# Reading a Minibinder Interface on Myroides DNA Topoisomerase IV

The target is DNA topoisomerase IV from Myroides, and the binder is a 64-residue minibinder.

Target sequence: MKTKLLYFLPFLFIFTSCYKQERNCANFRTGKFEFVAEINGEKKVSTFIRTDSLEIETFEGKTDTATIRWVNDCEFILQKINPKTMADKKAVSMKIVTTDGNTAVFEYGYTTDARRERGTIRKTADL

Starting binder sequence: QSSKKAGSFTGAIYIIMLQSRYQRRIDAGDDDDDDEELRLMKKTIQAFLNGDFELFEAYLDELQ

Predicted structure:
Amino acid sequence: MKTKLLYFLPFLFIFTSCYKQERNCANFRTGKFEFVAEINGEKKVSTFIRTDSLEIETFEGKTDTATIRWVNDCEFILQKINPKTMADKKAVSMKIVTTDGNTAVFEYGYTTDARRERGTIRKTADL
Amino acid sequence: QSSKKAGSFTGAIYIIMLQSRYQRRIDAGDDDDDDEELRLMKKTIQAFLNGDFELFEAYLDELQ
């Protein structure tokens, strides 16, 4: 005499997971980059260079440089070296949010403001 | 091409933050043309789009 027990184990779904989106923030710590912004339907293309300690752009023959201070692997603070406007005197927080190959979504805003905007950069070359 | 023009990265960052602030006021129904700050924000965005970067920087300073 045998009892067959059809066993329905409720699977505790655990998961967690750790379902981590892999961020490769190291790929974006240095390099040459392109930023395309759309403002009122017009696209503006900006390029800049990031080194271990400086973010550098040249536009219309003028070079503009900010210091970089990394606060963790994926977040850093930009501060202009020679501010020309009052806006330049404000530090900007940058956070890499997601990465996909040579493309990253980043968040940015003034350090004194909680609001953040998102943009996308593309790494075009290593240094 | 006609829709892609060079711009400073810093300038673009500043104008996007400003445009977002402007749009939030418009979306909240606060679109009174008598408001000097809204008027100045609009002028600042337009100066940047026109490529008048000296004017853009001057207006941006007034907003600070």

Nothing here was measured in a laboratory: the structures, and every effect on binding, are predictions from computation.

## 1. S3V, K4L, Y14E, E57A

For the binder carrying S3V, K4L, Y14E and E57A, association with the target is predicted to be disfavored relative to the parent sequence, which stays in place. In helix 1, Tyr14 lies against the target's Ala87, Asp88 and Tyr110 and hydrogen-bonds to Asp88. Glu14 gives that up and leaves a negative charge near Asp88, so repulsion between the two acids is a likely part of the loss. In the N-terminal loop, Leu4 loses the hold Lys4 had on the target's Lys43 and Val45. Ala57 has only a faint contact with Thr85, and residue 3 has no lasting contact either way.

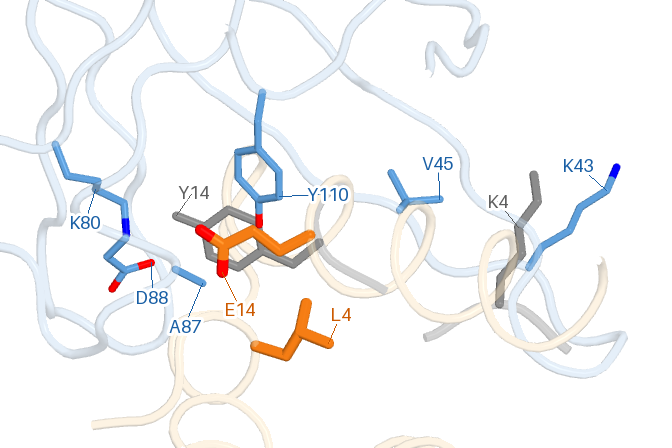
Y14E and K4L near the target's Lys43, Val45, Lys80, Ala87, Asp88 and Tyr110, with old side chains in gray, new ones in orange and target residues in blue. In every panel, a dashed line is a polar contact in that particular model; the text goes by what most predictions agree on, which may be fewer bonds.

## 2. F9K, A12I, I16F, M17W

If F9K, A12I, I16F and M17W are introduced into the binder, binding to the target is predicted to weaken greatly. The parent sequence is kept. All four positions are in helix 1. Phe9 is buried among the target's Phe35, Ser46, Phe48, Met94 and Phe106, while Ala12 and Ile16 both touch Phe35 and Met17 lies along Tyr108 to Tyr110. The prediction gives no reliable placement for this variant, so its new contacts cannot be read. A charged lysine is probably a poor replacement for Phe9 in such a greasy pocket, though the other three changes may contribute.

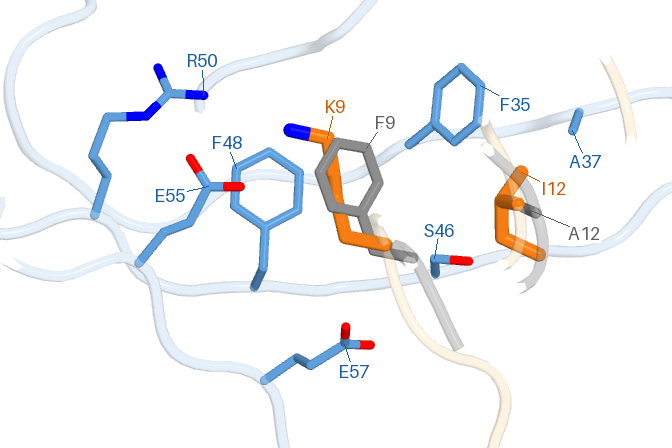
F9K and A12I, laid onto the earlier design's pose, near the target's Phe35, Ala37, Ser46, Phe48, Arg50, Glu55 and Glu57.

## 3. I13V, S20A, R24M

It is I13V, S20A and R24M that are being evaluated, and the resulting binder is predicted to be a far looser binder of the target than the parent sequence, which remains the reference. Along helix 1, Ile13 rests on the target's Phe106 and Tyr108, Ser20 hydrogen-bonds to Glu117, and Arg24 forms a salt bridge with that same glutamate while sitting close to Arg115. The variant has no trustworthy bound position. Alanine and methionine cannot replace the two polar links to Glu117, which may explain some of the drop.

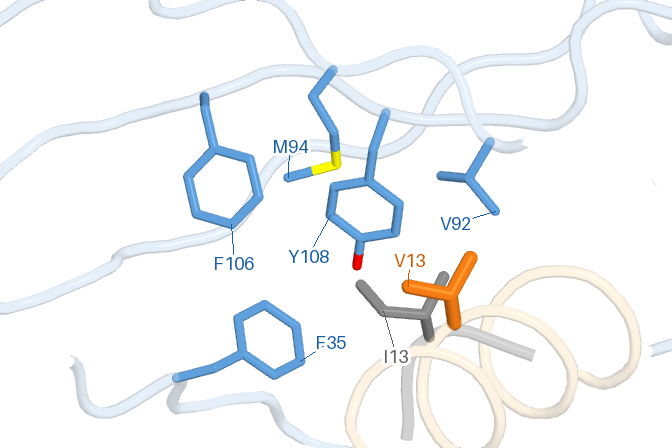
I13V near the target's Phe35, Val92, Met94, Phe106 and Tyr108.

## 4. K4E, F9Y, E57G

What happens to binding with K4E, F9Y and E57G is that it goes down, according to the prediction, and the parent sequence carries on. Tyr9 still lies against the target's Phe35 and Phe48 and gains a hydrogen bond to Glu55, but its contacts with Ser46, Met94 and Phe106 disappear. The backbone hydrogen bonds from Gly7 and Ser8 to Ser46 go too. The added hydroxyl probably suits this mostly greasy pocket less well than a plain ring. Glu4 keeps its neighbors Lys43 and Val45, and the binder's Lys5 gains a salt bridge with Glu42, while Gly57 all but leaves Thr85.

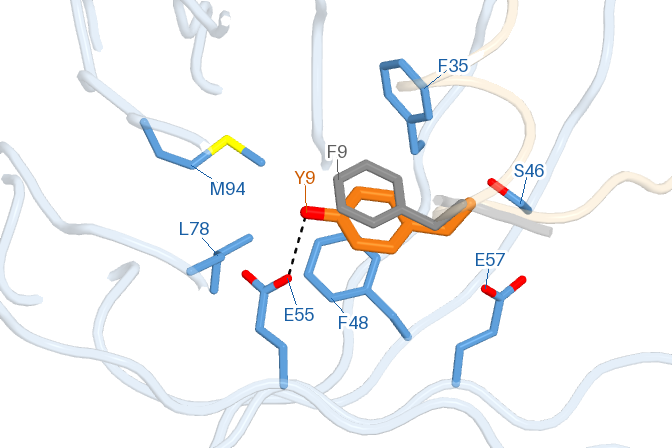
F9Y near the target's Phe35, Ser46, Phe48, Glu55, Glu57, Leu78 and Met94.

## 5. I45T, E57N, Q64F

Probably, I45T, E57N and Q64F leave the binder binding the target about as tightly as before; the prediction separates the two too little to replace the parent sequence. At the C-terminal end, Gln64 touches the target's Met86 and Ala87 and hydrogen-bonds to Lys90. Phe64 gives up that bond and Met86, but lies against Ala87, Lys90 and Tyr110. The swap of a polar link for aromatic contact may roughly balance. Asn57 keeps its contact with Thr85, and residue 45 stays at the margin of the interface near Asn40.

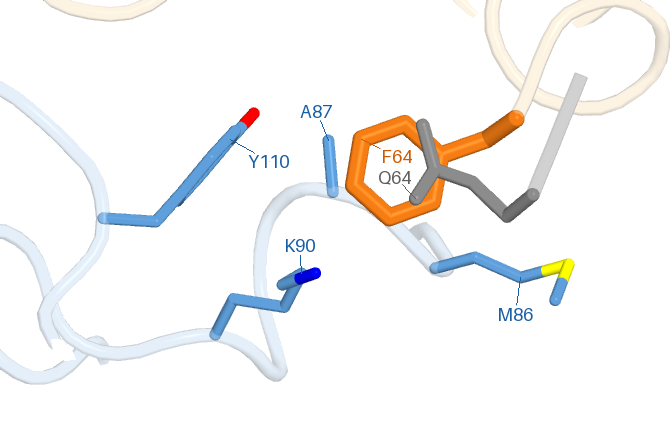
Q64F near the target's Met86, Ala87, Lys90 and Tyr110.

## 6. F9L, F48L, L49T

For the binder carrying F9L, F48L and L49T, association with the target is predicted to be strongly disfavored relative to the parent sequence, which is retained. Phe9 fills the pocket around the target's Phe35, Phe48, Met94 and Phe106. In helix 2, Phe48 covers Ile39 and Lys44, and Leu49 covers Ile39, Asn40 and Glu42. With no dependable pose for the variant, the replacement contacts are unknown. All three new side chains are smaller, so lost greasy contact is a reasonable suspicion, but no single change can be blamed.

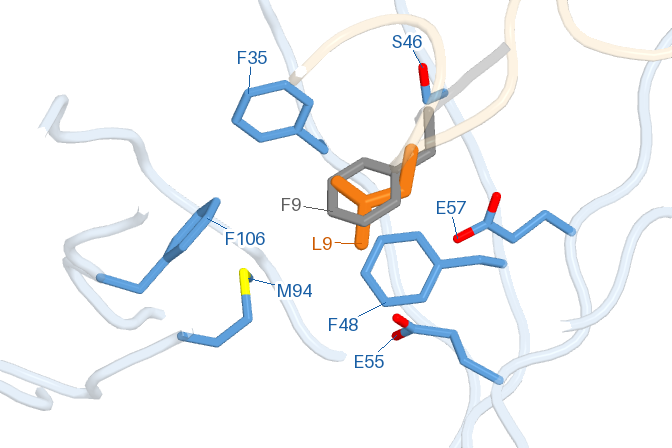
F9L near the target's Phe35, Ser46, Phe48, Glu55, Glu57, Met94 and Phe106.

## 7. K5R, G7A, I13L

If K5R, G7A and I13L are introduced into the binder, binding to the target is predicted to improve, and all three changes are carried forward. Ile13 touches the target's Phe106 and Tyr108; Leu13 touches those two plus Phe35 and Met94. Ala7 keeps the backbone hydrogen bonds to Val45 and Ser46 and adds contact with Lys44. Arg5 keeps its backbone link to Val45 but loses the one to Lys43. The wider greasy contact of Leu13 probably helps, although the three changes are not tested separately.

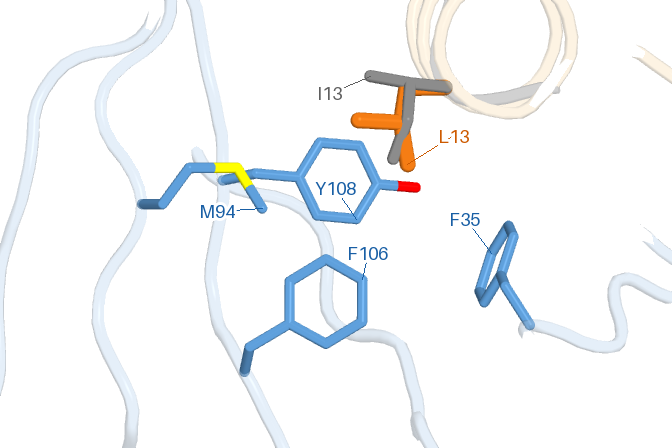
I13L near the target's Phe35, Met94, Phe106 and Tyr108.

## 8. A6P, T10R, I15A, F53S

It is A6P, T10R, I15A and F53S that are being evaluated, and the resulting binder is predicted to be a tighter binder of the target than the parent sequence. These four changes join the earlier three. Thr10 hydrogen-bonds to the target's Glu57 and Lys80; Arg10 instead forms a salt bridge with Asp64, while its backbone bond to Glu57 persists. That pairing of opposite charges is a plausible source of the gain. Ser53 exchanges contact with Phe59 for a hydrogen bond to Glu60, and Ala15 nearly lets go of Ile39. Pro6 stays at the edge, while neighboring Lys4 now lies against Val36, Lys43 and Val45.

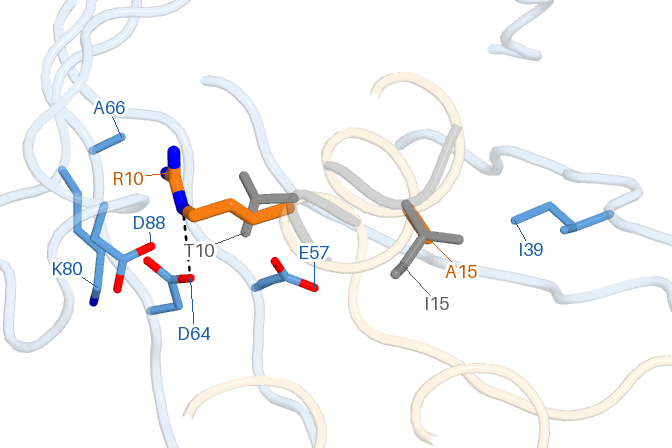
T10R and I15A near the target's Ile39, Glu57, Asp64, Ala66, Lys80 and Asp88.

## 9. K4Q, R24N, D61V

What happens to binding with K4Q, R24N and D61V is that it stays put, or nearly so, in the prediction; the parent sequence is not replaced. Gln4 keeps the target's Lys43 and Val45 but loses Val36. Asn24 has little contact with Arg115, though the binder's Arg21 moves against that residue. In helix 3, Val61 still touches Thr85 but loses Met86, including the hydrogen bond Asp61 makes to its backbone. Losses and small gains seem to offset each other, and the contacts do not say which matter most.

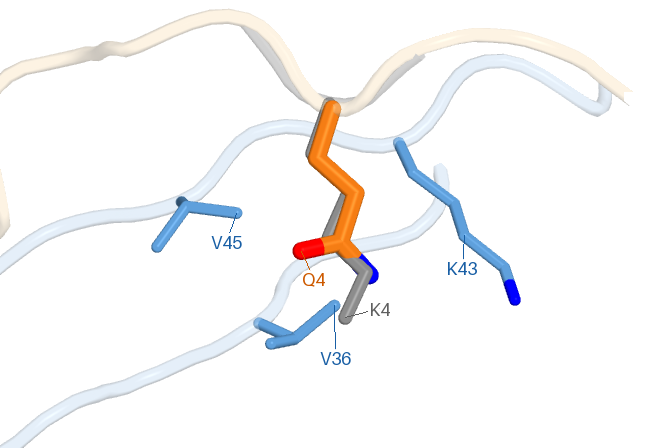
K4Q near the target's Val36, Lys43 and Val45.

## 10. R10T, Y14K, I16P, Q19Y

Probably, R10T, Y14K, I16P and Q19Y leave the binder binding the target much less tightly, so the prediction keeps the parent sequence. Thr10 loses the salt bridge with the target's Asp64. Lys14 forms one with Asp88 but abandons Ala87 and Tyr110. Pro16 keeps only Ile39 out of a set that included Phe35, Ala37 and Glu117, and Tyr19 touches Ile39 and Asn40 without the hydrogen bond Gln19 made to Asn40. Proline tends to disrupt a helix, which may be why even the distant Lys4 loses its contacts.

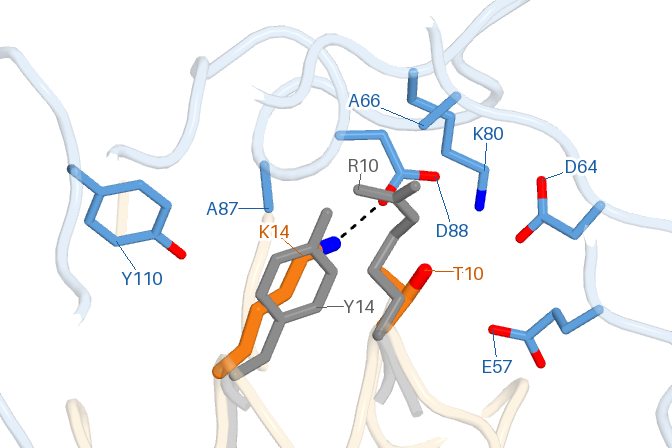
R10T and Y14K near the target's Glu57, Asp64, Ala66, Lys80, Ala87, Asp88 and Tyr110.

## 11. K4S, S8V, F9M, A15M

For the binder carrying K4S, S8V, F9M and A15M, association with the target is predicted to be strongly disfavored relative to the parent sequence, which holds its place. In the parent, Lys4 lies along the target's Val36, Lys43 and Val45, Ser8 touches Phe59 and makes a backbone hydrogen bond to Ser46, and Phe9 fills its aromatic pocket. The variant's position is too uncertain to compare contact by contact. Methionine is greasy but has no ring, which may make it a weak stand-in for Phe9.

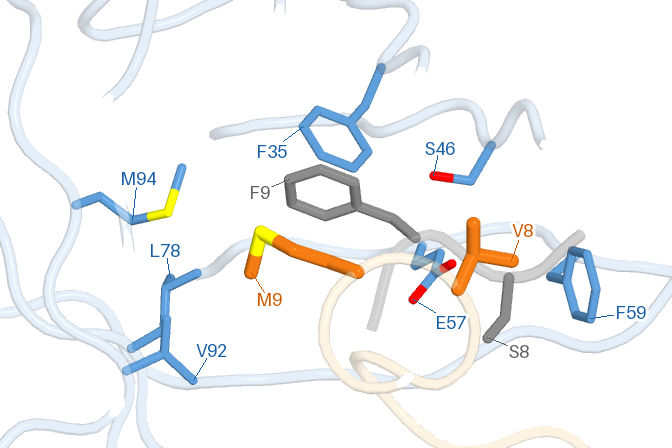
F9M and S8V near the target's Phe35, Ser46, Glu57, Phe59, Leu78, Val92 and Met94.

## 12. S8T, Y14F, A15N, L49I

If S8T, Y14F, A15N and L49I are introduced into the binder, binding to the target is predicted to weaken greatly, and none of the four is kept. These are modest swaps, and without a credible pose the contacts do not explain so large a fall. One candidate is Phe14: it keeps the ring of Tyr14 but lacks the hydroxyl, so it cannot hydrogen-bond to the target's Asp88. Leu49, which touches Ile39 and Glu42, is another sensitive spot to consider.

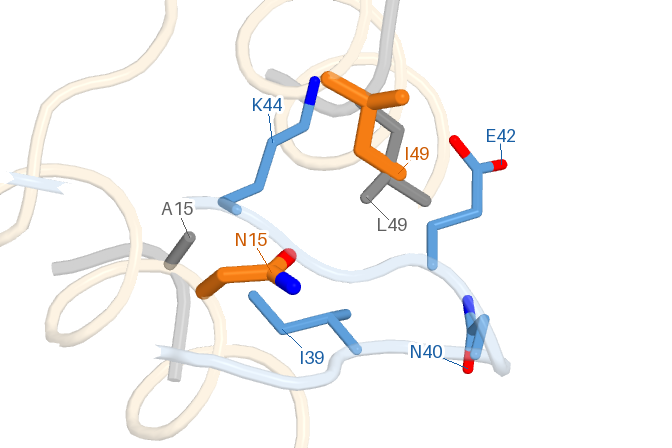
L49I and A15N, laid onto the earlier design's pose, near the target's Ile39, Asn40, Glu42 and Lys44.

## 13. F9I, L13P, S53A, E57K

It is F9I, L13P, S53A and E57K that are being evaluated, and the resulting binder is predicted to be a far looser binder of the target than the parent sequence, which continues unchanged. Phe9 and Leu13 sit together in helix 1, sharing the target's Phe35 and Phe106. Ser53 hydrogen-bonds to Glu60, a link alanine cannot make. No firm pose emerges for the variant. A proline in the middle of the contacting helix is a likely source of trouble, but F9I also removes a ring from the pocket.

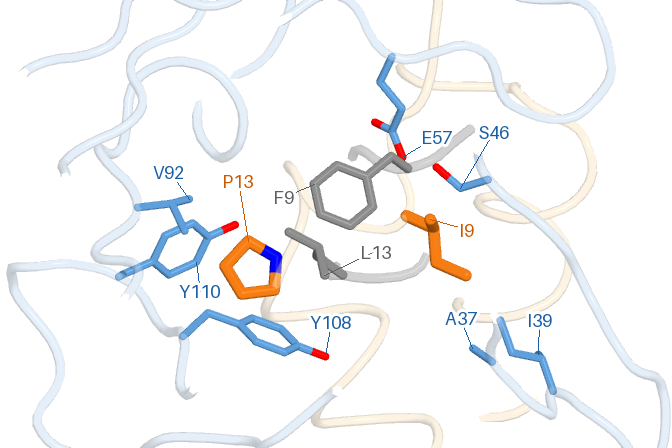
F9I and L13P near the target's Ala37, Ile39, Ser46, Glu57, Val92, Tyr108 and Tyr110.

## 14. F48E, S53K, E57S

What happens to binding with F48E, S53K and E57S is that it goes down, by the prediction's account, leaving the parent sequence as it was. Phe48 covers the target's Ile39 and Lys44, whereas Glu48 hardly reaches either. A charged side chain is probably a poor match for greasy Ile39. Lys53 gives up the hydrogen bond to Glu60 and lies against Phe59 instead. Ser57 is as marginal beside Thr85 as Glu57 was. Ala15 and Leu49 gain small contacts with Ile39 and Asn40, apparently not enough to compensate.

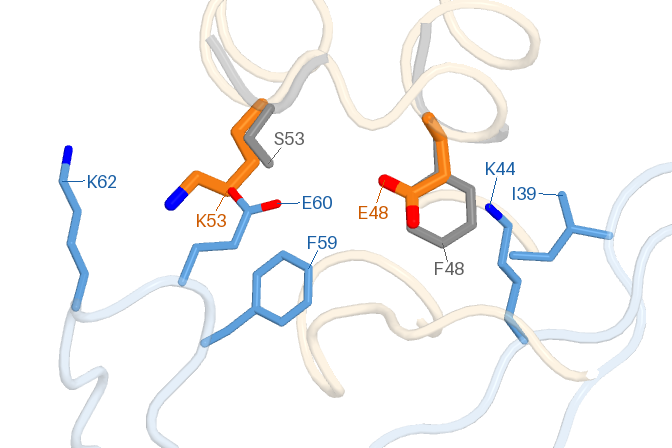
S53K and F48E near the target's Ile39, Lys44, Phe59, Glu60 and Lys62.

## 15. A7R, R24H, D61Y

Probably, A7R, R24H and D61Y leave the binder binding the target less tightly, and the predicted loss keeps the parent sequence in place. Arg7 preserves the backbone hydrogen bonds to the target's Val45 and Ser46, but puts a positive charge near Lys44, where repulsion is likely. Nearby, Lys4 loses Val36 and Lys43, and Arg5 loses its backbone bond to Lys43. His24 makes no lasting contact, and Tyr61 keeps Thr85 but not Met86.

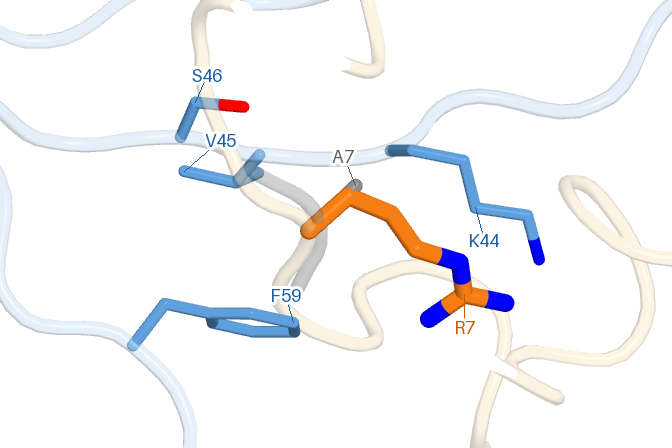
A7R near the target's Lys44, Val45, Ser46 and Phe59.

## 16. A7R, Q19L, L49E

For the binder carrying A7R, Q19L and L49E, association with the target is predicted to be strongly disfavored relative to the parent sequence, which is kept. Arg7 again sits near the target's Lys44, with the same losses at Lys4 and Arg5. Leu19 stays on Ile39 but cannot hydrogen-bond to Asn40 as Gln19 does. Glu49 gains a hydrogen bond to Asn40 while losing Glu42 and the backbone bond to Lys44. Like charges at Arg7 and Lys44 may again be part of the cost, shared with the other two changes.

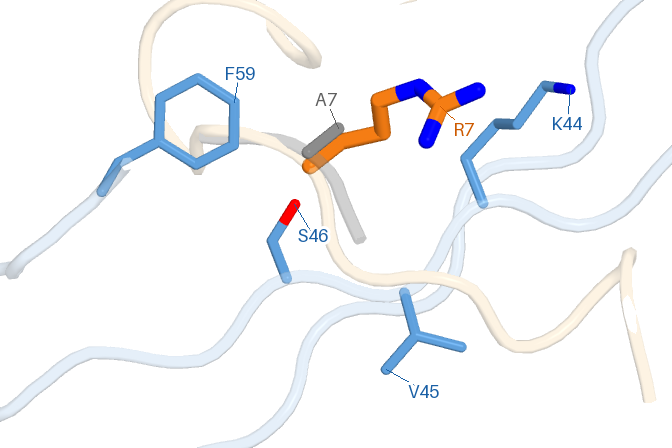
A7R, in the variant with Q19L and L49E, near the target's Lys44, Val45, Ser46 and Phe59.

## 17. Q1S, K4L, Q19Y, L60F

If Q1S, K4L, Q19Y and L60F are introduced into the binder, binding to the target is predicted to improve, and all four changes are adopted. Leu4 holds the same target residues as Lys4: Val36, Lys43 and Val45. Tyr19 keeps the hydrogen bond to Asn40 and the contact with Ile39, and now also lies against Asn40. That combination of ring and polar group may help. Phe60 stays on Ala87, Pro6 reaches Phe59, and Tyr14 gains a hydrogen bond to the backbone of Ala87. Residue 1 has no lasting contact before or after.

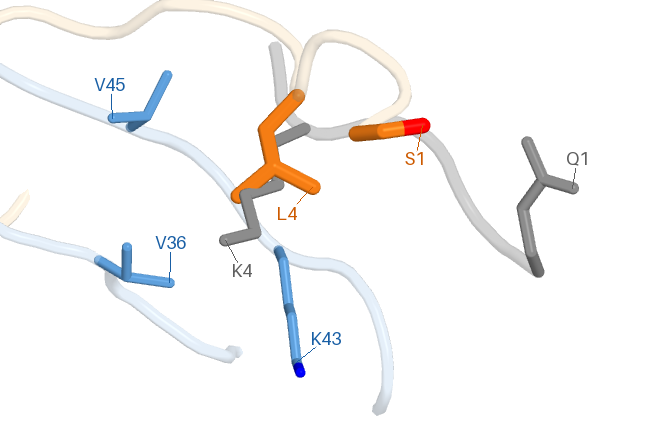
K4L and Q1S near the target's Val36, Lys43 and Val45.

## The final design

This last variant is the overall best, and is predicted to bind far better than the starting binder. It combines Q1S, K4L, K5R, A6P, G7A, T10R, I13L, I15A, Q19Y, F53S and L60F.

Final binder sequence: SSSLRPASFRGALYAIMLYSRYQRRIDAGDDDDDDEELRLMKKTIQAFLNGDSELFEAYFDELQ

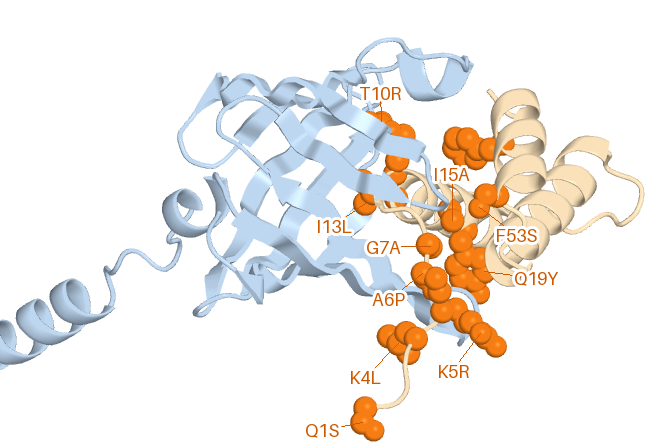
The whole final complex, with the target in pale blue, the binder in pale orange and the side chains that differ from the start as orange spheres.

## What this target wants from a binder

The predictions favor a greasy face on helix 1. Phe9 is its anchor, set among the target's Phe35, Phe48, Met94 and Phe106. Lysine, tyrosine, leucine, methionine and isoleucine all appear there in weaker variants, always alongside other changes. Leucine is favored at 13 and isoleucine at 16; prolines at these positions occur only in much weaker variants.

Around that face, polar groups need partners. Tyr14 offers both a ring and a hydrogen bond to Asp88, and glutamate, lysine and phenylalanine all accompany losses. Arg10 suits Asp64, Tyr19 suits Ile39 and Asn40, and Ser20 and Arg24 can both engage Glu117. Position 24 is less clear, since asparagine there comes out about even in one combination.

In helix 2, Phe48 and Leu49 are best left greasy. In the loop, a small residue at 7 keeps the backbone bonds to Val45 and Ser46 without placing a charge beside Lys44. Position 4 depends on context: leucine appears in both a weaker and a stronger variant, and holds its contacts only in the latter. Positions 57 and 64 look more forgiving, as asparagine and phenylalanine there come together in a variant that breaks even.

The things to avoid are charges in the aromatic pocket, acids near Asp88, extra positive charge near Lys44, and prolines within helix 1. Most of these changes were tested in groups, so each lesson is a predicted tendency, not a proven rule.